Reshaping a minibinder for a Sorangium protein

The target is a Sorangium protein containing an AMP-activated protein kinase glycogen-binding domain. Its sequence, possibly just one domain of the protein, is: MKRIKLKLHSDEYHLSAVGFLFEAPAPAADPEGVKPFSIRNTVFPEFDLEPGNYVFRFRIRNGSGKFQLFAFDPKTNQSTRAEYDTASGADGLTFRFTVAP

The site spans several strands and their neighbouring loops, where a patch of phenylalanine, valine and proline is bordered by arginines. The 92-residue binder meets it with four strands and a loop, and starts as: MNNAPFLDIDLDTADEVQEHGDARLYFYDVRLRGHDFDIFVLERDGLYRPYVFDADDEEATEFAQIGPTYDRDTFLATLRGLSAADLFAYLQ

Computed backbone of the complex, before any changes:
């Protein structure tokens, strides 16, 4: 199990990403294991995750424009990064990352 | 609405709907008595799990679940008529 931090970076300070984190390829049969959360410029949630593939399904609140999402492993300083633009529509609503063994 | 006293939720009035596998995610931007809430609903296999978030709390990252998982009719009956005070009670 690894401690993963999710981070959002945007030029618009108030912009946040709100959504649900799923283990890929699809959510488990038990929805009790899925919780929504918010990521902001100033508040980054952390999760203890098993190695595997993950999908964050989200929408943007309180802003528009370009932003980046990051999934960090703080111990290795390794990260997955994705860039988004709210003008791009539905393609900007998922963030996929892998937790390495 | 600025003067709305109670939550009024329907599945076809969501501000956004997303799909992931066999699950559907409903997102609602709600304002009750001048306070902003997010309501999120996870639907799967005809069952609904609602959550509330204090959208005015700049420090929060987690949503609170509004009761258990419900069937459609119970979900709608339960969420409709909740006040801001009711939502804050879930957030404690």
């Amino acid at each position: 199990m690894k401690r993963i931090k999710l981070k959002l970076h945007s030029d618009e300070y108030h912009l946040s990403a709100v959504g649900f984190l799923f283990e890929a390829p699809a959510p488990a049969a038990d929805p009790e294991g899925v919780k929504p959360f918010s990521i902001r410029n100033t508040v980054f949630p952390e999760f203890d995750l098993e190695p595997g593939n993950y999908v964050f399904r989200f929408r943007i609140r309180n802003g528009s424009g370009k932003f980046q999402l990051f999934a960090f492993d703080p111990k290795t300083n390794q990260s997955t990064r994705a860039e988004y633009d709210t003008a791009s529509g539905a393609d900007g609503l998922t963030f996929r990352f892998t937790v390495a063994p | 609405m600025n003067n709305a006293p109670f939550l009024d939720i329907d599945l076809d009035t969501a501000d956004e709907v997303q799909e992931h596998g066999d699950a559907r995610l409903y997102f609602y931007d709600v304002r009750l008595r001048g306070h902003d809430f997010d309501i999120f609903v996870l639907e799967r296999d005809g069952l609904y799990r609602p959550y509330v978030f204090d959208a005015d709390d700049e420090e929060a990252t987690e949503f609170a679940q509004i009761g258990p998982t419900y069937d459609r009719d119970t979900f709608l009956a339960t969420l409709r008529g909740l006040s801001a005070a009711d939502l804050f009670a879930y957030l404690q």

In this design, binder Leu25, Phe40, Leu42 and Tyr51 cover the hydrophobic patch around target Phe20, Phe22 and Pro36. Binder Glu16, Asp29 and Asp38 offer negative charges to target Arg59 and Arg61. All structures and binding effects here come from computation, not experiment. Each mutant is made from and compared with the working design, the best binder so far.

What happens when leucine 25, on the binder's second strand, changes to methionine?

Prediction: The mutant ranks about the same and is not kept. Methionine rests against target Phe20 and Phe22 as leucine does, suggesting that a more flexible hydrophobic chain can do the same job.

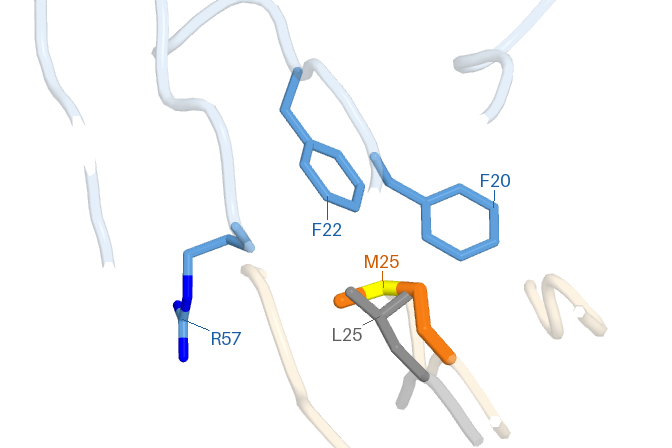
Leucine 25 to methionine, with the old side chain in gray, the new one in orange, and target Phe20, Phe22 and Arg57 in blue. Here and below, any dashes link polar atoms that lie close in one sampled model; a bond that most other predictions lack is treated as absent in the text.

What about combining glutamate 16 to tyrosine, histidine 20 to valine and leucine 25 to isoleucine?

Prediction: This mutant ranks lower and is dropped. In the working design's first strand, Glu16 forms a salt bridge with target Arg59, while His20 touches target Phe22 and hydrogen bonds to target Arg57. Tyrosine lacks the charge and valine the hydrogen-bonding group, but the mutant cannot be placed reliably on the target, so the cause is uncertain.

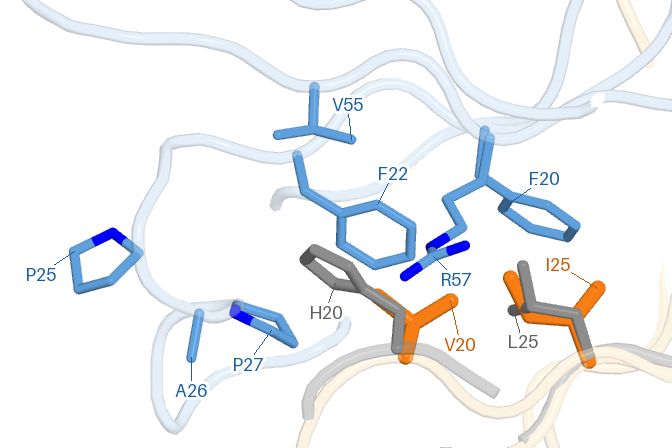
Histidine 20 to valine and leucine 25 to isoleucine, laid onto the earlier design's pose near target Phe20, Phe22 and Arg57.

How does histidine 20 to phenylalanine fare alone?

Prediction: Modelled binding hardly changes, and histidine stays. The new ring still meets target Phe22 and Arg57 and adds target Val55, but gives up histidine's hydrogen bond. Gain and loss may cancel.

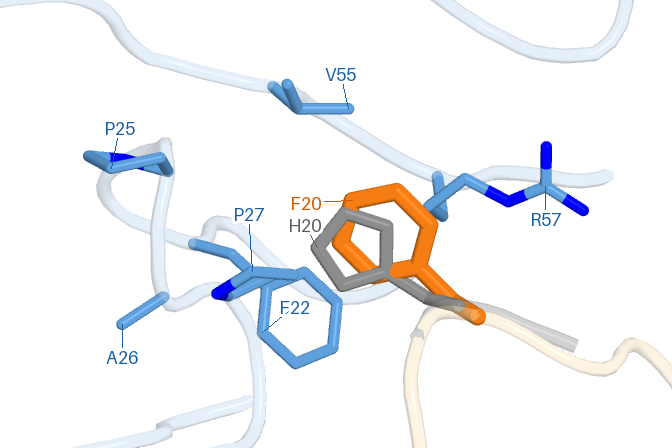
Histidine 20 to phenylalanine beside target Phe22, Val55 and Arg57.

What follows from changing phenylalanine 63 to leucine in the binder's loop?

Prediction: The ranking is essentially unchanged, so phenylalanine remains. Leucine preserves contact with target Pro36 and Phe37 and also reaches target Phe20. An aromatic ring seems dispensable here if the replacement is hydrophobic.

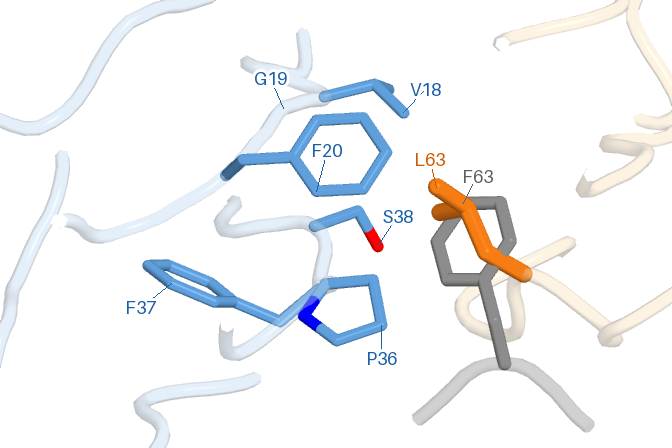
Phenylalanine 63 to leucine near target Phe20, Pro36 and Phe37.

How do leucine 25 to methionine, phenylalanine 27 to aspartate and arginine 49 to glutamate act together?

Prediction: They are predicted to impair binding and are discarded. Beforehand, binder Phe27 lies against target Arg59, and binder Arg49 pairs with target Glu32. No dependable arrangement emerges for the mutant. Since methionine alone is tolerated, suspicion falls on the lost ring or on placing an acid beside an acidic target loop.

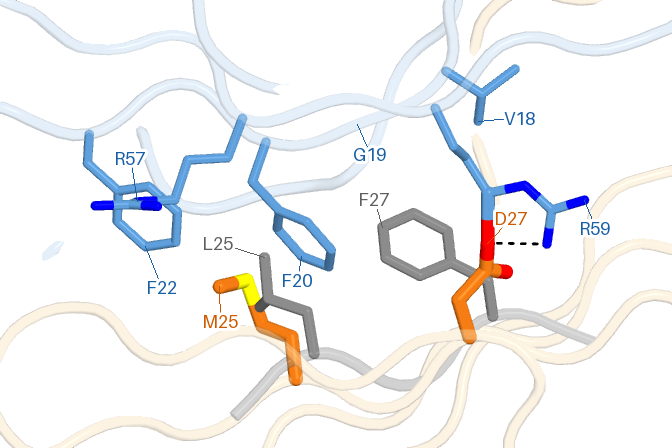
Leucine 25 to methionine and phenylalanine 27 to aspartate near target Phe20, Phe22 and Arg59.

What does glutamine 18 to leucine do on the first strand?

Prediction: The mutant ranks far higher and becomes the working design. Glutamine hydrogen bonds to the backbone of target Phe58, whereas leucine nestles against target Arg57 and Phe58. Nearby, binder Ala23 gains contact with target Phe22, and binder Phe27 with target Val18. Arginine has a hydrocarbon stem beneath its charged tip, so nonpolar packing may suit this spot better than a hydrogen bond that competes with water.

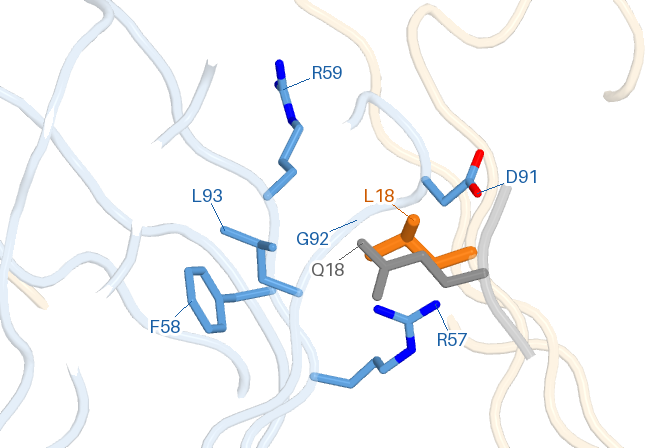
Glutamine 18 to leucine beside target Arg57, Phe58 and Gly92.

Where do aspartate 29 to asparagine, glutamate 62 to aspartate and phenylalanine 63 to tyrosine leave the design?

Prediction: It is far less likely to bind, by the model, and none is kept. Binder Asp29 forms salt bridges with target Arg59 and Arg61, which neutral asparagine only grazes. Binder residue 62 loses an already faint contact. Tyrosine still meets target Pro36 and Phe37, but the backbone hydrogen bond that binder Phe63 makes to that proline disappears. Lost charge pairing is a plausible cause, though it is not isolated.

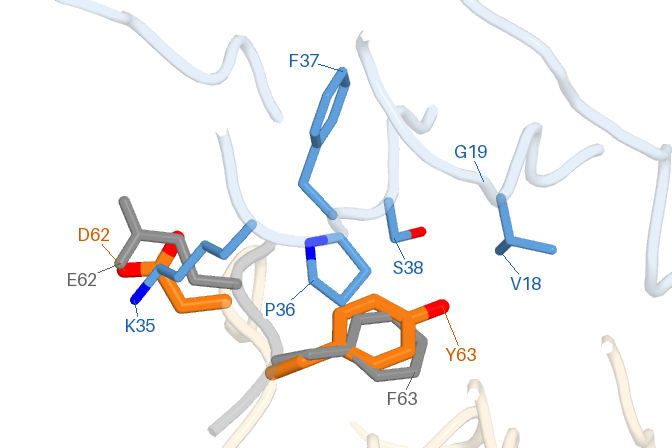
Phenylalanine 63 to tyrosine and glutamate 62 to aspartate near target Pro36 and Phe37.

What is the effect of alanine 23 to tyrosine on the second strand?

Prediction: This substitution is predicted to improve binding and joins the working design. Both side chains touch target Phe22, but a ring probably covers more of it than a methyl group can. Elsewhere, binder Leu18 reaches target Gly92, and binder Tyr51 gains a hydrogen bond to the backbone of target Val34.

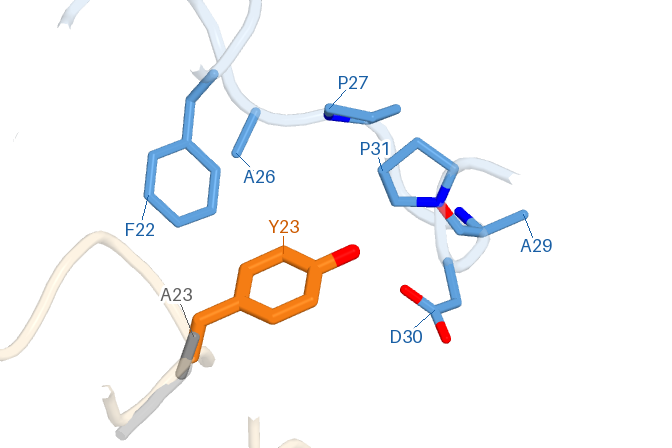
Alanine 23 to tyrosine beside target Phe22, Pro27 and Pro31.

What comes of histidine 20 to tyrosine, aspartate 38 to alanine and phenylalanine 40 to isoleucine?

Prediction: The mutant ranks higher, and all three substitutions are carried forward. Binder Tyr20 keeps histidine's contacts with target Phe22 and Val55, adds target Ala26 and Arg57, and hydrogen bonds to the backbone of target Glu23 and Ala26. On the binder's third strand, Ala38 gives up a salt bridge with target Arg61, while Ile40 trades target Phe20 for Val18 and Gly19 and still touches target Pro36. The tyrosine hydroxyl is an appealing explanation, since phenylalanine at position 20 makes little difference in the starting design, but the credit belongs to the set.

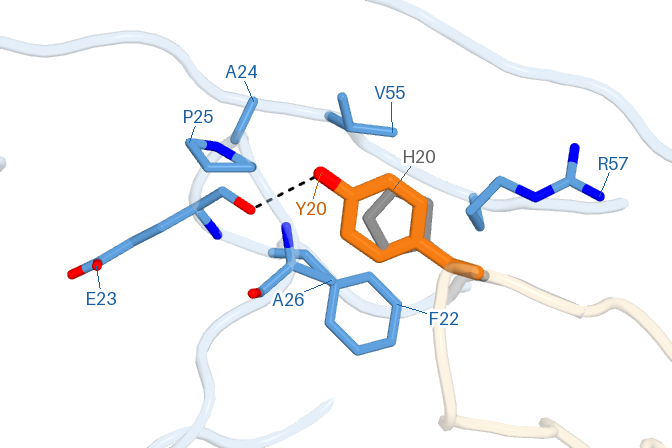
Histidine 20 to tyrosine among target Phe22, Glu23, Ala26, Val55 and Arg57.

How does the design respond to phenylalanine 53 to tyrosine on the fourth strand?

Prediction: It ranks lower, so phenylalanine stays. The original ring leans on target Ser38 and Arg40. Tyrosine hydrogen bonds to both but no longer packs against the arginine, and binder Thr61 loses target Pro45. The new bonds may not repay the lost packing.

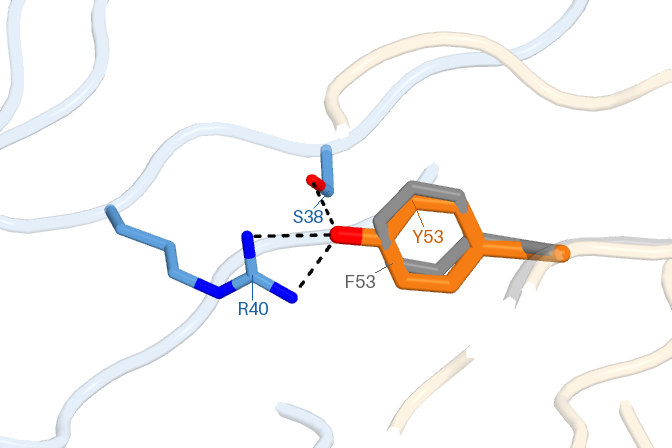
Phenylalanine 53 to tyrosine beside target Ser38 and Arg40.

What if proline 5 to aspartate, leucine 18 to glutamine and arginine 44 to glutamate come together?

Prediction: They are predicted to diminish binding greatly and are set aside. Binder residue 5 has no lasting contact in either form. Glutamine exchanges leucine's packing for the old hydrogen bond to target Phe58, and binder Glu19 loses its backbone bond to target Arg57. Binder Glu44 lacks arginine's bond to the backbone of target Ala28. Undoing the favourable leucine substitution probably explains much of the drop.

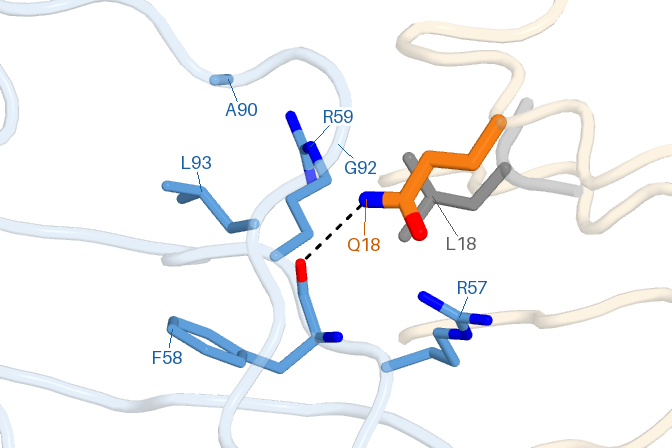
Leucine 18 to glutamine near target Arg57, Phe58 and Gly92.

How does glutamate 16 to glutamine compare with the working design?

Prediction: The two rank about level, and glutamate is retained. Glutamate forms a salt bridge with target Arg59 and also meets target Asp91 and Gly92. Glutamine lies along the arginine and hydrogen bonds to it, which apparently serves as well without the charge.

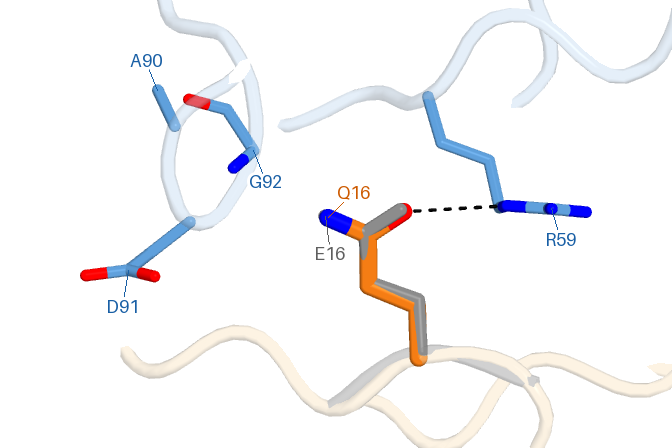
Glutamate 16 to glutamine beside target Arg59, Asp91 and Gly92.

What does leucine 42 to threonine do on the third strand?

Prediction: By the model, this mutant is less likely to bind, and leucine stays. Leucine spans target Phe20 and Phe22, while the shorter, more polar threonine reaches only the former. Binder Tyr20 and Tyr23 also lose hydrogen bonds to the target's loop, suggesting that leucine helps hold the neighbouring contacts in place.

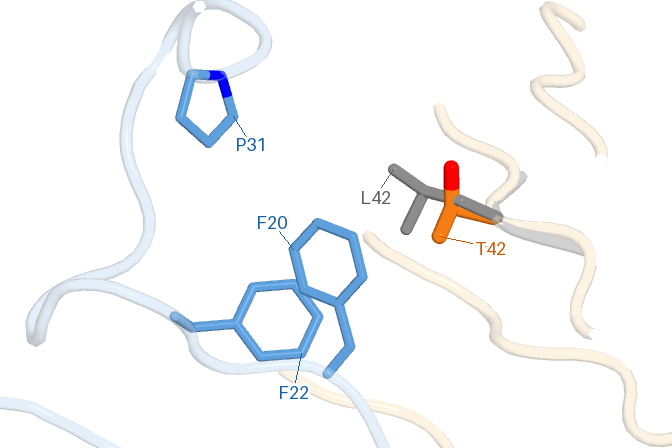
Leucine 42 to threonine near target Phe20, Phe22 and Pro31.

And alanine 55 to proline, in the binder's loop?

Prediction: No clear change in binding is predicted, so alanine remains. Alanine only brushes target Arg40 and Arg61. With proline, the binder's backbone hydrogen bonds to the first and the ring rests on the second. The contacts do not explain why this brings no gain.

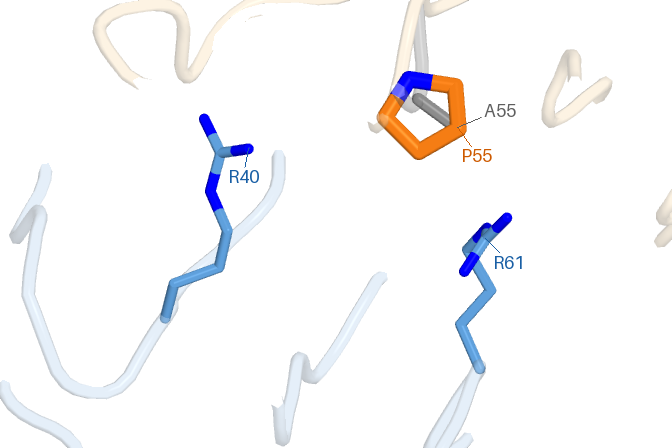
Alanine 55 to proline beside target Arg40 and Arg61.

What results from glutamate 16 to serine, glutamate 19 to alanine and leucine 25 to glutamine?

Prediction: The combination ranks lower and is not adopted. Serine scarcely reaches target Arg59, losing the salt bridge. Alanine preserves the backbone hydrogen bond to target Arg57, which needs no particular side chain. Glutamine bonds to that arginine's backbone and keeps target Phe20 but loses target Phe22. Either the short serine or the polar glutamine could be responsible.

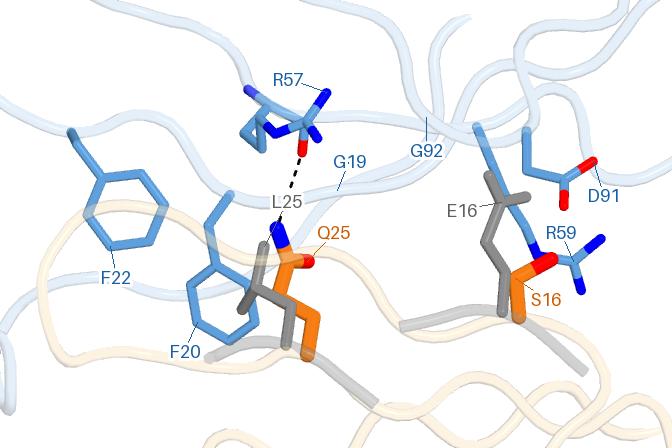
Leucine 25 to glutamine and glutamate 16 to serine near target Phe20, Phe22, Arg57 and Arg59.

How does a mutant with leucine 18 to glutamate, leucine 25 to glutamine and leucine 42 to valine fare?

Prediction: It ranks far lower, leaving the working design unchanged. Glutamate hydrogen bonds to the backbone of target Gly92 but abandons leucine's packing against target Arg57 and Phe58. Binder residues 25 and 42 both keep target Phe20 and lose target Phe22, with which binder Tyr20 also loses touch. The likely cost is hydrophobic contact removed in several places at once.

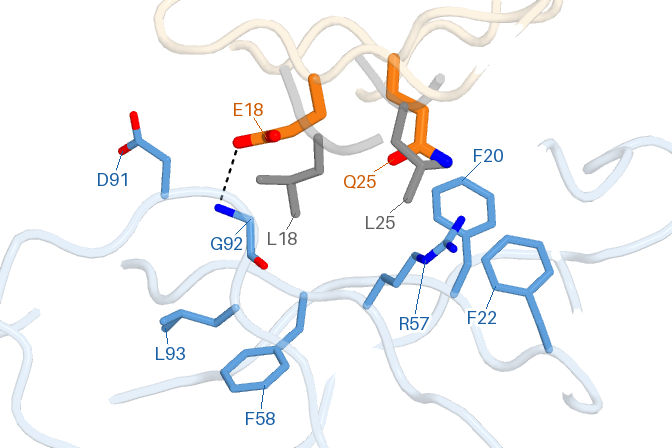
Leucine 18 to glutamate and leucine 25 to glutamine near target Phe20, Phe22, Phe58 and Gly92.

What about leucine 25 to valine by itself?

Prediction: Valine is predicted to impair binding and is not kept. It touches target Phe22 but no longer target Phe20. Methionine reaches both and is tolerated, so length seems to matter here along with hydrophobicity.

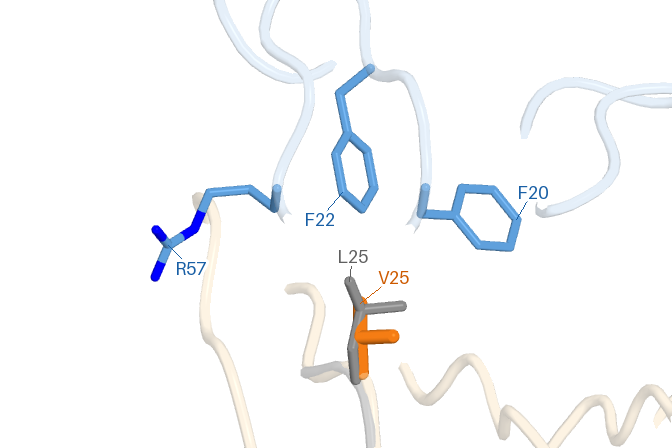
Leucine 25 to valine beside target Phe20, Phe22 and Arg57.

The best design overall carries glutamine 18 to leucine, histidine 20 to tyrosine, alanine 23 to tyrosine, aspartate 38 to alanine and phenylalanine 40 to isoleucine. It ranks far higher than the start, and its interface is predicted with confidence. Its sequence is: MNNAPFLDIDLDTADEVLEYGDYRLYFYDVRLRGHDFAIIVLERDGLYRPYVFDADDEEATEFAQIGPTYDRDTFLATLRGLSAADLFAYLQ

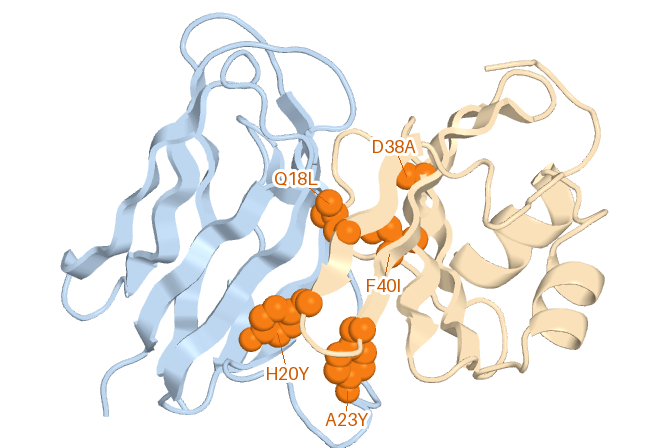
The final complex, with the target in pale blue, the binder in pale orange and side chains that differ from the start as orange spheres.

Against this target, the predictions favor well-fitted hydrophobic packing. The clearest gain comes from leucine at binder position 18, against target Arg57 and Phe58. Binder positions 25 and 42 do best with nonpolar chains long enough to span target Phe20 and Phe22. Tyrosine is favored at binder position 23, and at position 20 in company with Ala38 and Ile40. Both rings cover target Phe22 while hydrogen bonding to the adjacent loop.

Around this core, the predictions support keeping binder Phe27 and Asp29 near target Arg59, and binder Arg44 and Arg49 beside the target's loop, although that evidence comes from combined substitutions. Binder position 16 accepts glutamate or glutamine, position 63 accepts phenylalanine or leucine, and position 53 prefers phenylalanine to tyrosine. The predictions discourage short or polar side chains in place of the central leucines, and hydrogen bonds gained at the expense of packing.